# Substitutions in a minibinder against a Rap1a immunity protein

The target is the Rap1a immunity protein domain-containing protein from Albimonas pacifica.

Target sequence: MWRGCSNNTVKTLRNEAVLFAALASLSAVSAQAESFTAGTVMQKMEERERYAFVAGVVEGLAFARYKADGDSPAGMSCIYTWFYHEDGAVETVYAAFRKFPDNTPAGVVSALIRRRCDG

Starting binder: MLPEEIKKRIRKVLEFLVKNGGEEEIIIFLRALIEFAKEYGDEDFVEFLKELMEEFGDDYDFSELKKLL

Modelled complex:
């Protein structure tokens, strides 16, 4: 009964161990055709396409932050101020995509958001 | 409910891409949003994206994006 299964730590993880096998299974599908990565954005998209893609990712992450904050706007607003109103945000994203080309674009942008808008 | 601030921002970016980009950029932007909306399972966000695609659908071919929804 208590073995099994669940675990979480930060809030209520603890379970143990159950994660290891399942995560491995999900990783196996990562070989799907043409993993779309931060490097792909920098190598395959023209500048206007790249901006459009990054803007979509930023909007999705801003929405996710709003929901994660319990429908509170402060984190979402920080993301918008950083990306749209601070000089150099787009270039910071592109530099990060070049530095971490094998990561997903959403993962890279999310990490930048956490550094700028942690909360 | 999808907050009005995010709807306004998404529409503002979309209008910028209409003026300064083209169909490919618009599709790239909306595809990224559709993927996020589906991952979070938010029906209001999905419905907003459908409304945008109908509003701009006379000018652009969103048939591939609609298959994602």
């Amino acid at each position: 009964m208590w073995r099994g299964c669940s675990n979480n730590t930060v809030k209520t993880l603890r379970n143990e161990a159950v994660l290891f096998a399942a995560l491995a299974s999900l990783s196996a599908v990562s070989a799907q055709a043409e993993s779309f990565t931060a490097g792909t954005v920098m190598q395959k998209m023209e500048e206007r396409e790249r901006y459009a893609f990054v803007a979509g990712v930023v909007e999705g992450l801003a929405f996710a932050r709003y929901k994660a904050d319990g429908d509170s706007p402060a984190g979402m607003s920080c993301i918008y101020t950083w990306f749209y109103h601070e000089d150099g945000a787009v270039e910071t994203v592109y530099a990060a995509f070049r530095k971490f080309p094998d990561n997903t674009p959403a993962g890279v942008v999310s990490a930048l958001i956490r550094r700028r808008c942690d909360g | 409910m999808l907050p009005e601030e995010i709807k306004k921002r998404i529409r503002k970016v979309l209008e910028f891409l209409v003026k300064n980009g083209g169909e490919e950029e618009i599709i790239i932007f909306l595809r990224a949003l559709i993927e996020f909306a589906k991952e979070y399972g938010d029906e209001d966000f999905v419905e907003f994206l459908k409304e945008l695609m109908e509003e701009f659908g006379d000018d652009y071919d969103f048939s591939e994006l609609k298959k994602l929804l």

All structures and binding outcomes here are computed, and none comes from an experiment.

1. F16I/E25Y is predicted to bind much worse than the starting design, which remains the template for the next round. Originally, binder F16 in helix 1 rests against target Y51, and E25 in helix 2 lies among target R48, E49 and A52. The variant cannot be placed reliably. Losing an aromatic contact or crowding position 25 could each be responsible.

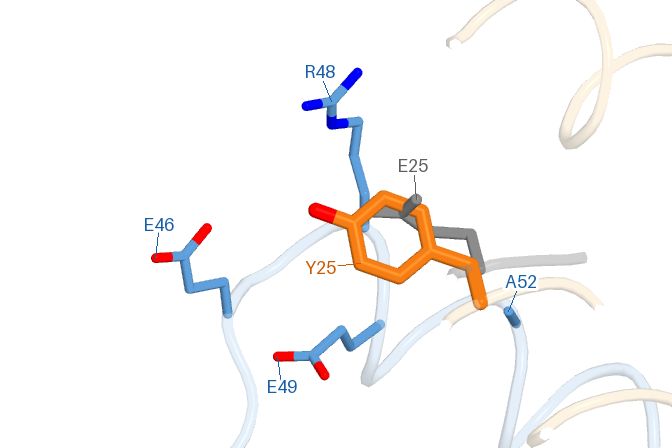
E25Y with target E46, R48, E49 and A52, showing the old side chain in gray, the new one in orange and target residues in blue. Here and below, any dashes link polar atoms that lie close in one sampled model; the discussion ignores those that don't recur across predictions.

2. With A32G, computed binding goes down. Binder A32 in helix 2 sits against target G56, whereas glycine only grazes target F53, G56 and V57. The binder shifts, gaining a salt bridge to target R48 but losing contacts from helix 1 to target Y51, M76 and Y84. The alanine methyl probably both fills space and steadies the helix.

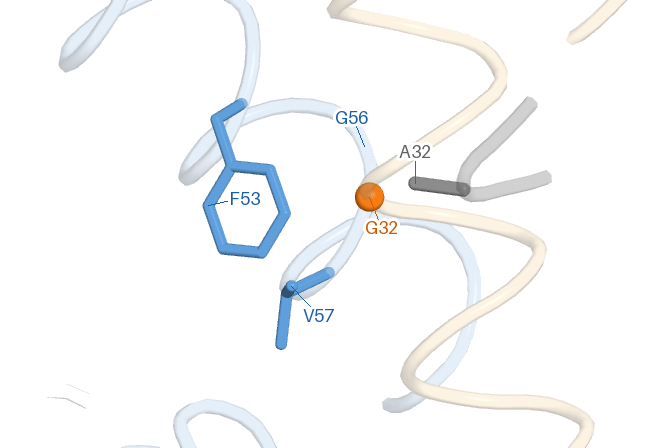
A32G beside target F53, G56 and V57.

3. V13T/E24K raises predicted affinity greatly and becomes the template. In helix 1, binder V13 simply touches target Y84, while the similarly sized threonine hydrogen-bonds to it. In helix 2, binder E24 holds a negative charge near target E49, and lysine turns that pairing into a salt bridge. Both changes look helpful, though this round cannot divide the credit.

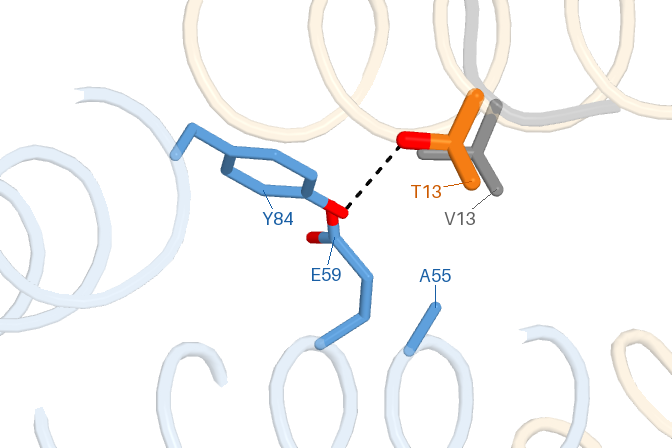
V13T with target A55, E59 and Y84.

4. For I28N/A32D, predicted affinity is far lower. Binder I28 covers target E49, A52 and F53, and A32 meets target G56 one helical turn along. No dependable arrangement emerges for the variant. Burying an amide and a carboxylate on this largely nonpolar patch would probably strip them of water without supplying good partners.

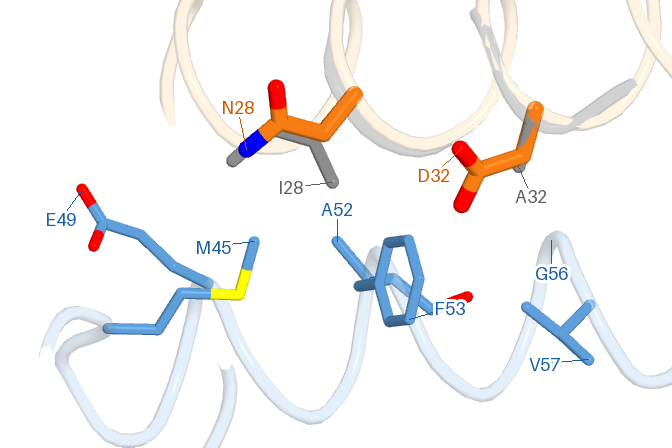
I28N/A32D laid onto the template's pose, with target M45, E49, A52, F53, G56 and V57.

5. P3G sends computed binding sharply down. Proline in the binder's N-terminal loop leans on target Y66, which glycine hardly reaches. Proline rings pair well with aromatic faces and restrain the backbone, so the cost may combine lost contact with a floppier loop.

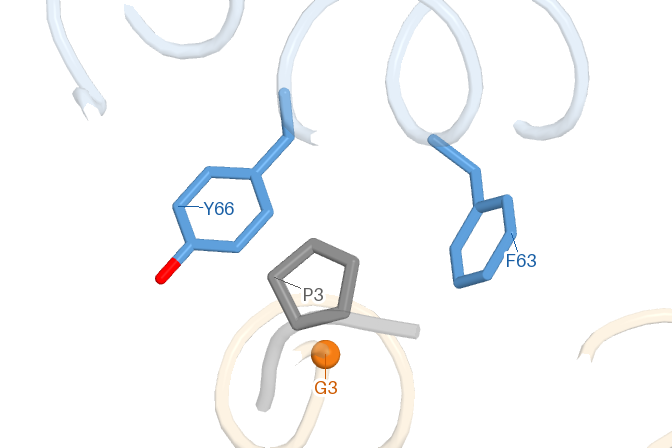
P3G near target F63 and Y66, with the old binder laid onto the new pose.

6. P3V/R9K is predicted to bind far worse. Valine keeps the loop's contact with target Y66. In helix 1, binder R9 spans target E59, Y80 and Y84, but lysine retains only Y80. The binder also moves: despite new hydrogen bonds elsewhere, its L2 leaves target F63 and its E5 loses the hydrogen bond to target S77. Either substitution could drive that shift.

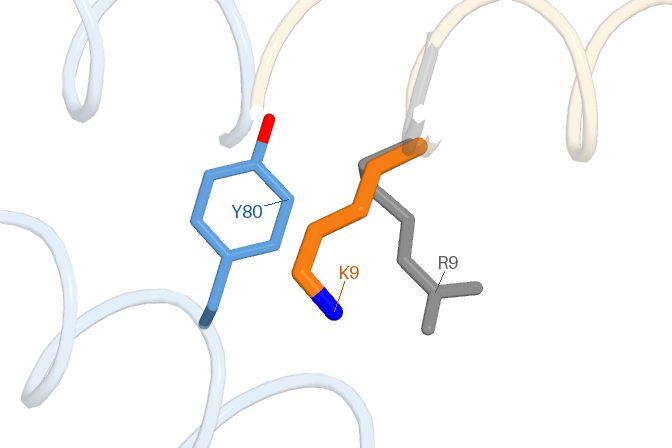
R9K beside target Y80, with the old binder laid onto the new pose.

7. Predicted affinity decreases with K24E/V46I. The salt bridge from binder K24 to target E49 gives way to two neighboring negative charges. Binder position 46, in helix 3, has no consistent target contact with either side chain. The charge reversal is therefore the likelier cause, although an effect of I46 on the fold remains possible.

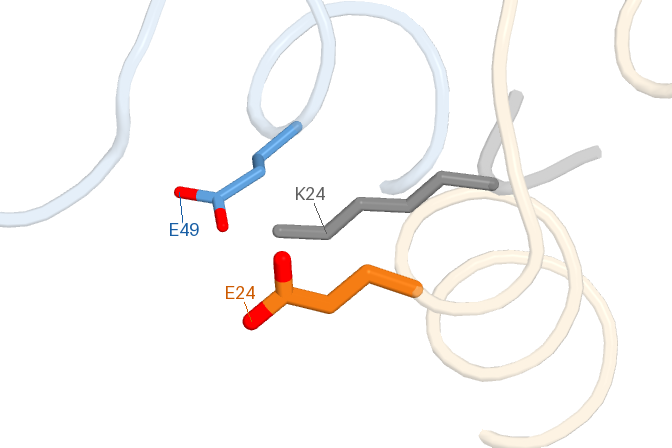
K24E opposite target E49.

8. L17A lowers predicted affinity by a wide margin. Binder L17 reaches from helix 1 to target A52, and alanine makes no lasting contact. Neighboring binder F16 also loses target Y51, and binder E5 loses target Y80, suggesting that the leucine's bulk helps seat the whole helix.

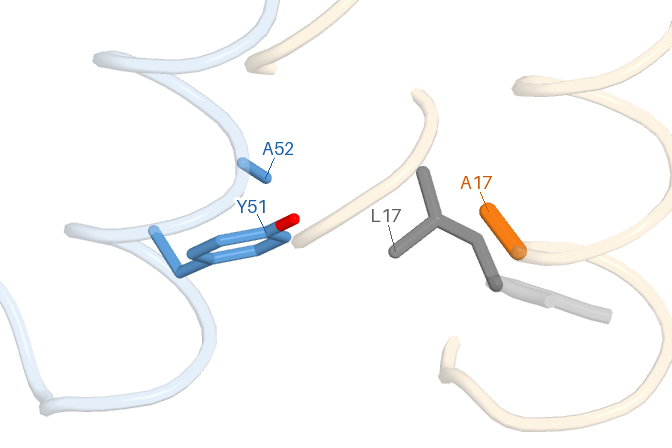
L17A with target Y51 and A52.

9. With I10F, computed binding goes down steeply. Binder I10 in helix 1 contacts target E59, and phenylalanine extends to target F63 as well. Binder T13 gains a hydrogen bond to target E59, but binder E5 loses its hold on target M76, S77 and Y80. The larger ring may make room for itself by displacing the start of the helix.

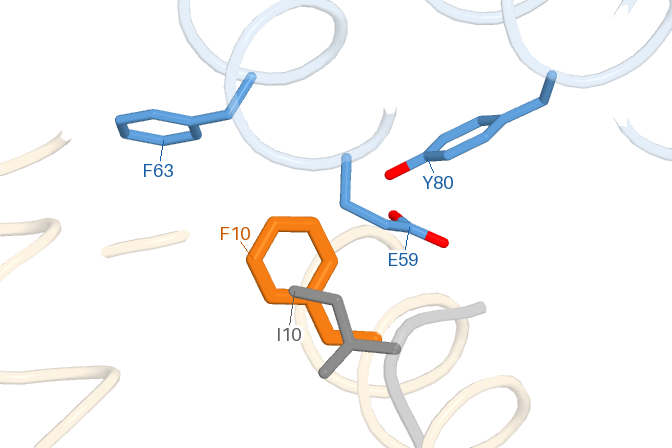
I10F among target E59, F63 and Y80.

10. L2N/I6L has much lower predicted affinity. In the template, binder L2 in the N-terminal loop touches target F63, and I6 in helix 1 nestles among target F63, Y66 and M76. The variant's placement is too uncertain to read new contacts. Asparagine gives up hydrophobic surface and leucine branches differently from isoleucine, so either might spoil the fit.

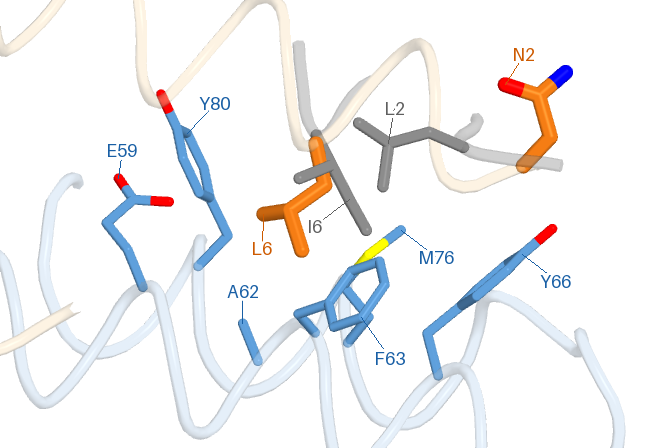
L2N/I6L with target E59, A62, F63, Y66, M76 and Y80.

11. R9H/F29V/F45H brings a large drop in computed binding. All three binder helices change: R9 normally meets target E59, Y80 and Y84, F29 covers target A52, A55, G56 and E59, and F45 touches target F63. Shrinking F29 or making position 45 more polar could weaken the packing, but without a trustworthy model of the complex the cause stays open.

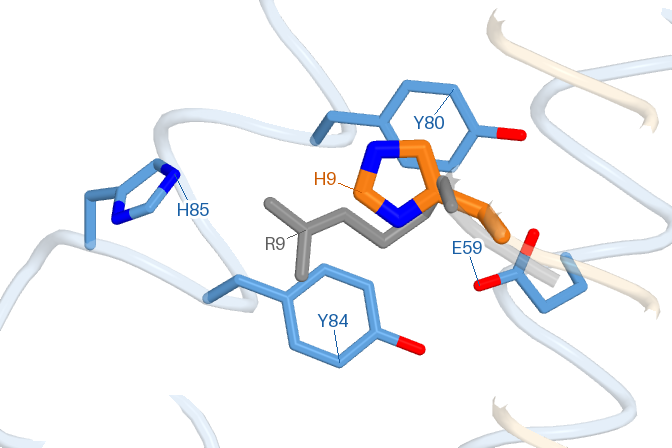
R9H near target E59, Y80, Y84 and H85.

12. With I6F, computed binding goes up sharply, making this the template. Binder I6 touches target F63, Y66 and M76, while phenylalanine keeps only F63, and binder E5 settles against target S77. A favorable fit between the aromatic rings is plausible, though the contacts alone do not explain so large a gain.

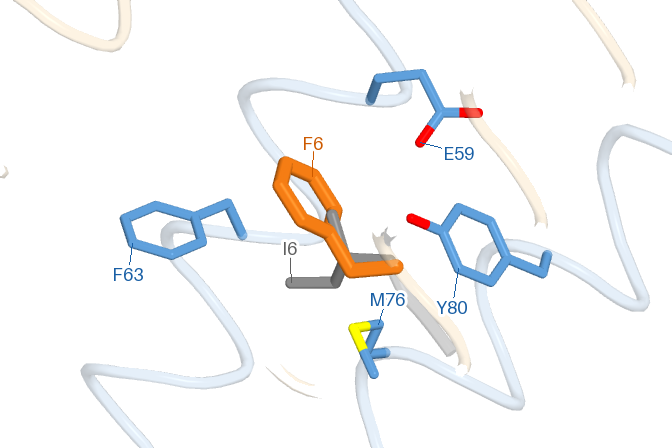
I6F with target E59, F63, M76 and Y80, the old binder laid onto the new pose.

13. I10V leaves predicted affinity about the same, and the template keeps I10. Both side chains contact target E59, which binder F6 also reaches in the variant. Valine preserves the branched, nonpolar shape, so isoleucine's extra carbon appears dispensable.

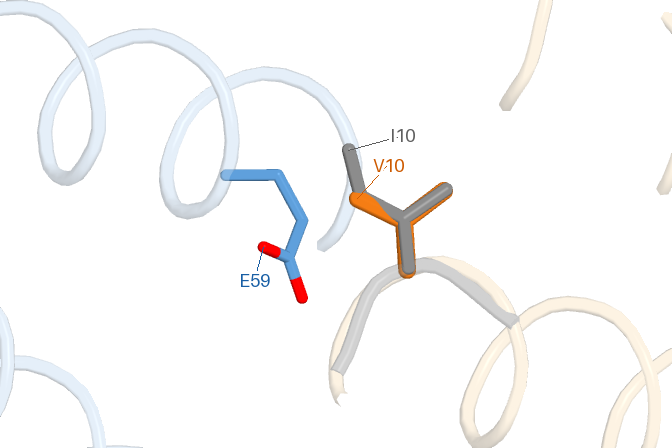
I10V beside target E59.

14. I10Q/K24E/F45L is predicted to bind much worse. The substitutions alter the binder's nonpolar contact with target E59, its salt bridge to target E49 and its helix 3 contact with target F63, respectively. The variant finds no convincing position. Round 7 makes K24E a suspect, but the other two may contribute.

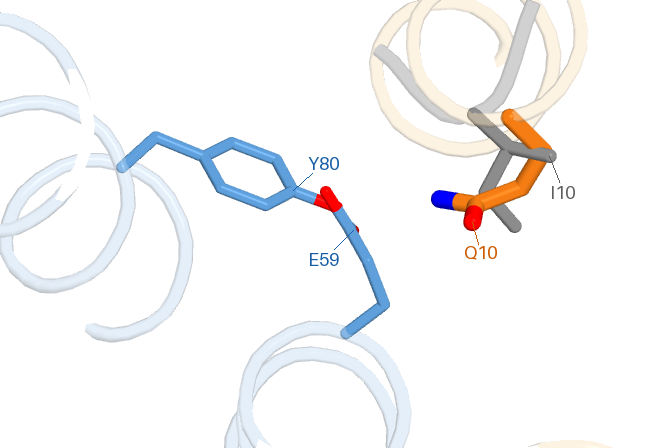
I10Q with target E59 and Y80.

15. With I28N alone, predicted affinity decreases greatly. Binder I28 lies across target E49, A52 and F53, and with asparagine there the complex is no longer modelled reliably. This helix 2 position seems to need hydrophobic bulk. I28N could account for round 4 by itself, which leaves the effect of A32D unknown.

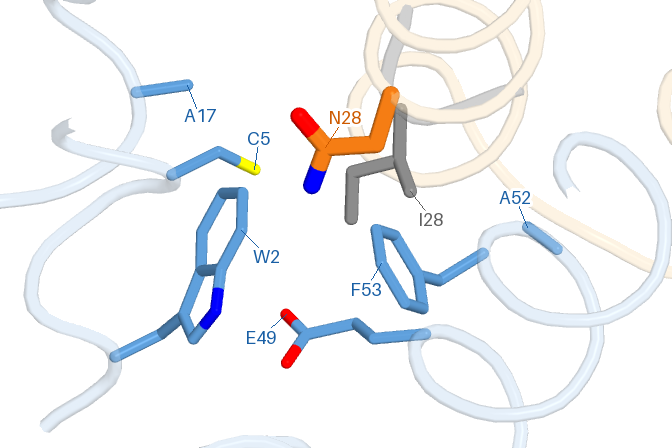
I28N laid onto the template's pose, with target residues including E49, A52 and F53.

16. R9S/E25A/Y40L is predicted to bind better, and all three substitutions enter the template. Binder S9 gives up arginine's contact with target Y84, keeps Y80 and hydrogen-bonds to target E59. Binder A25 only brushes target R48 and A52, but removes a negative charge near target E49. In helix 2, L40 covers target F63 and A64 as tyrosine did. The new hydrogen bond and reduced repulsion may outweigh losses such as the backbone hydrogen bond between binder N20 and target R48, though no substitution is tested alone.

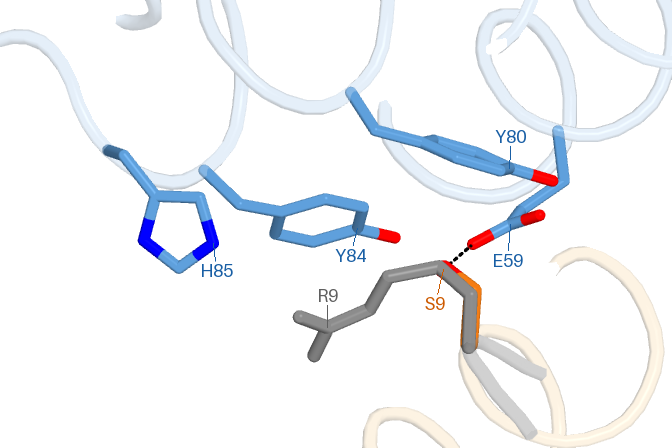
R9S with target E59, Y80, Y84 and H85.

17. For E5W/I10S/L40Y, computed binding falls a long way. Binder W5 in helix 1 still contacts target M76, S77 and Y80, but lacks glutamate's hydrogen bond to S77. Binder S10 replaces a nonpolar contact with a hydrogen bond to target E59, while S9 loses its own. Position 40 touches target F63 and A64 either way. Disrupted hydrogen bonding may matter, but the three effects cannot be separated.

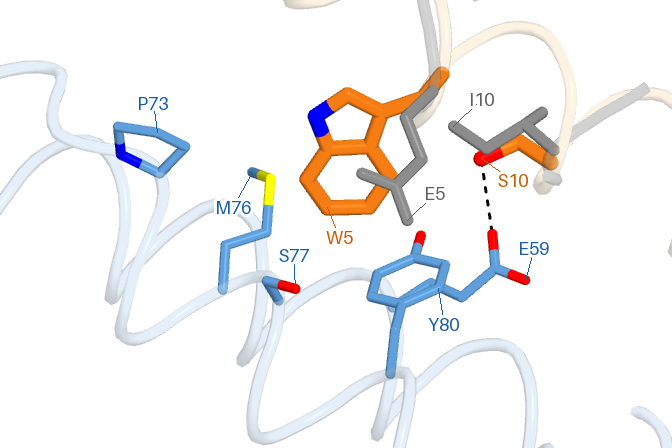
E5W/I10S with target E59, P73, M76, S77 and Y80.

18. Computed binding is essentially unchanged by I10V/E35Q, and neither substitution is kept. Valine again maintains the contact with target E59, which binder L33 now also touches. Binder position 35 in helix 2 has no persistent target partner as glutamate or glutamine, consistent with its charge mattering little.

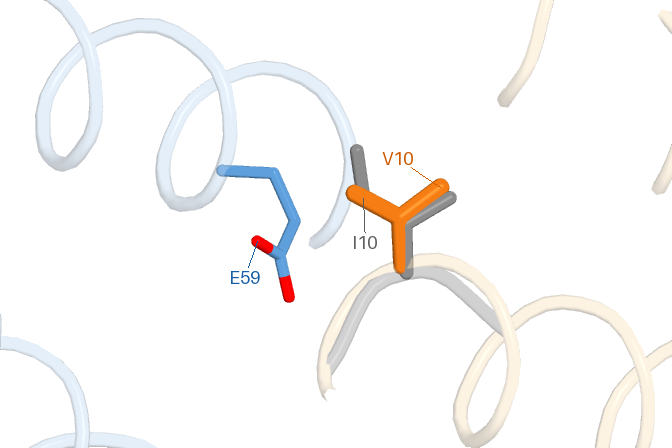
I10V next to target E59.

19. E5D is predicted to bind about as well as the template, which stays as it is. Binder E5 contacts target M76, S77 and Y80 and hydrogen-bonds to S77, whereas the shorter aspartate only skims M76 and Y80. That hydrogen bond thus seems optional, and its loss alone is unlikely to explain round 17.

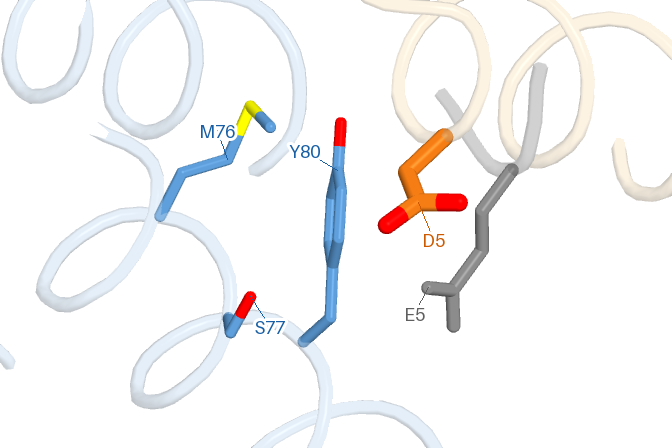
E5D near target M76, S77 and Y80.

The best design overall comes from round 16. It carries I6F/R9S/V13T/E24K/E25A/Y40L, has a confidently modelled interface and is predicted to bind far better than the starting binder.

Final binder: MLPEEFKKSIRKTLEFLVKNGGEKAIIIFLRALIEFAKELGDEDFVEFLKELMEEFGDDYDFSELKKLL

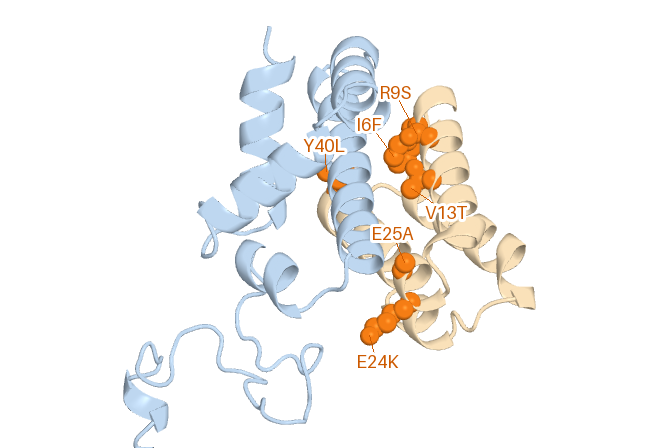
The final complex, with the target in pale blue, the binder in pale orange and side chains that differ from the start as orange spheres.

The predictions favor a hydrophobic binder face along the target helix that runs through A52, G56 and F63. Single substitutions give the firmest guidance on the binder: proline over glycine at 3, phenylalanine at 6 against target F63, isoleucine or valine at 10, substantial aliphatic side chains at 17 and 28 around target A52, and alanine over glycine at 32. Binder L2, F16, F29, L33, F36, L40 and F45 complete that face, although their individual contributions are untested.

Around it, the predictions favor matched polar groups, on evidence from combined substitutions. Small hydroxyl side chains at binder 9 and 13 hydrogen-bond to target E59 and Y84, while lysine at 24 and an uncharged alanine at 25 suit target E49. They disfavor acidic residues facing E49, a polar asparagine at binder 28, a bulky ring at 10, and trimming the side chains at 3, 17 or 32.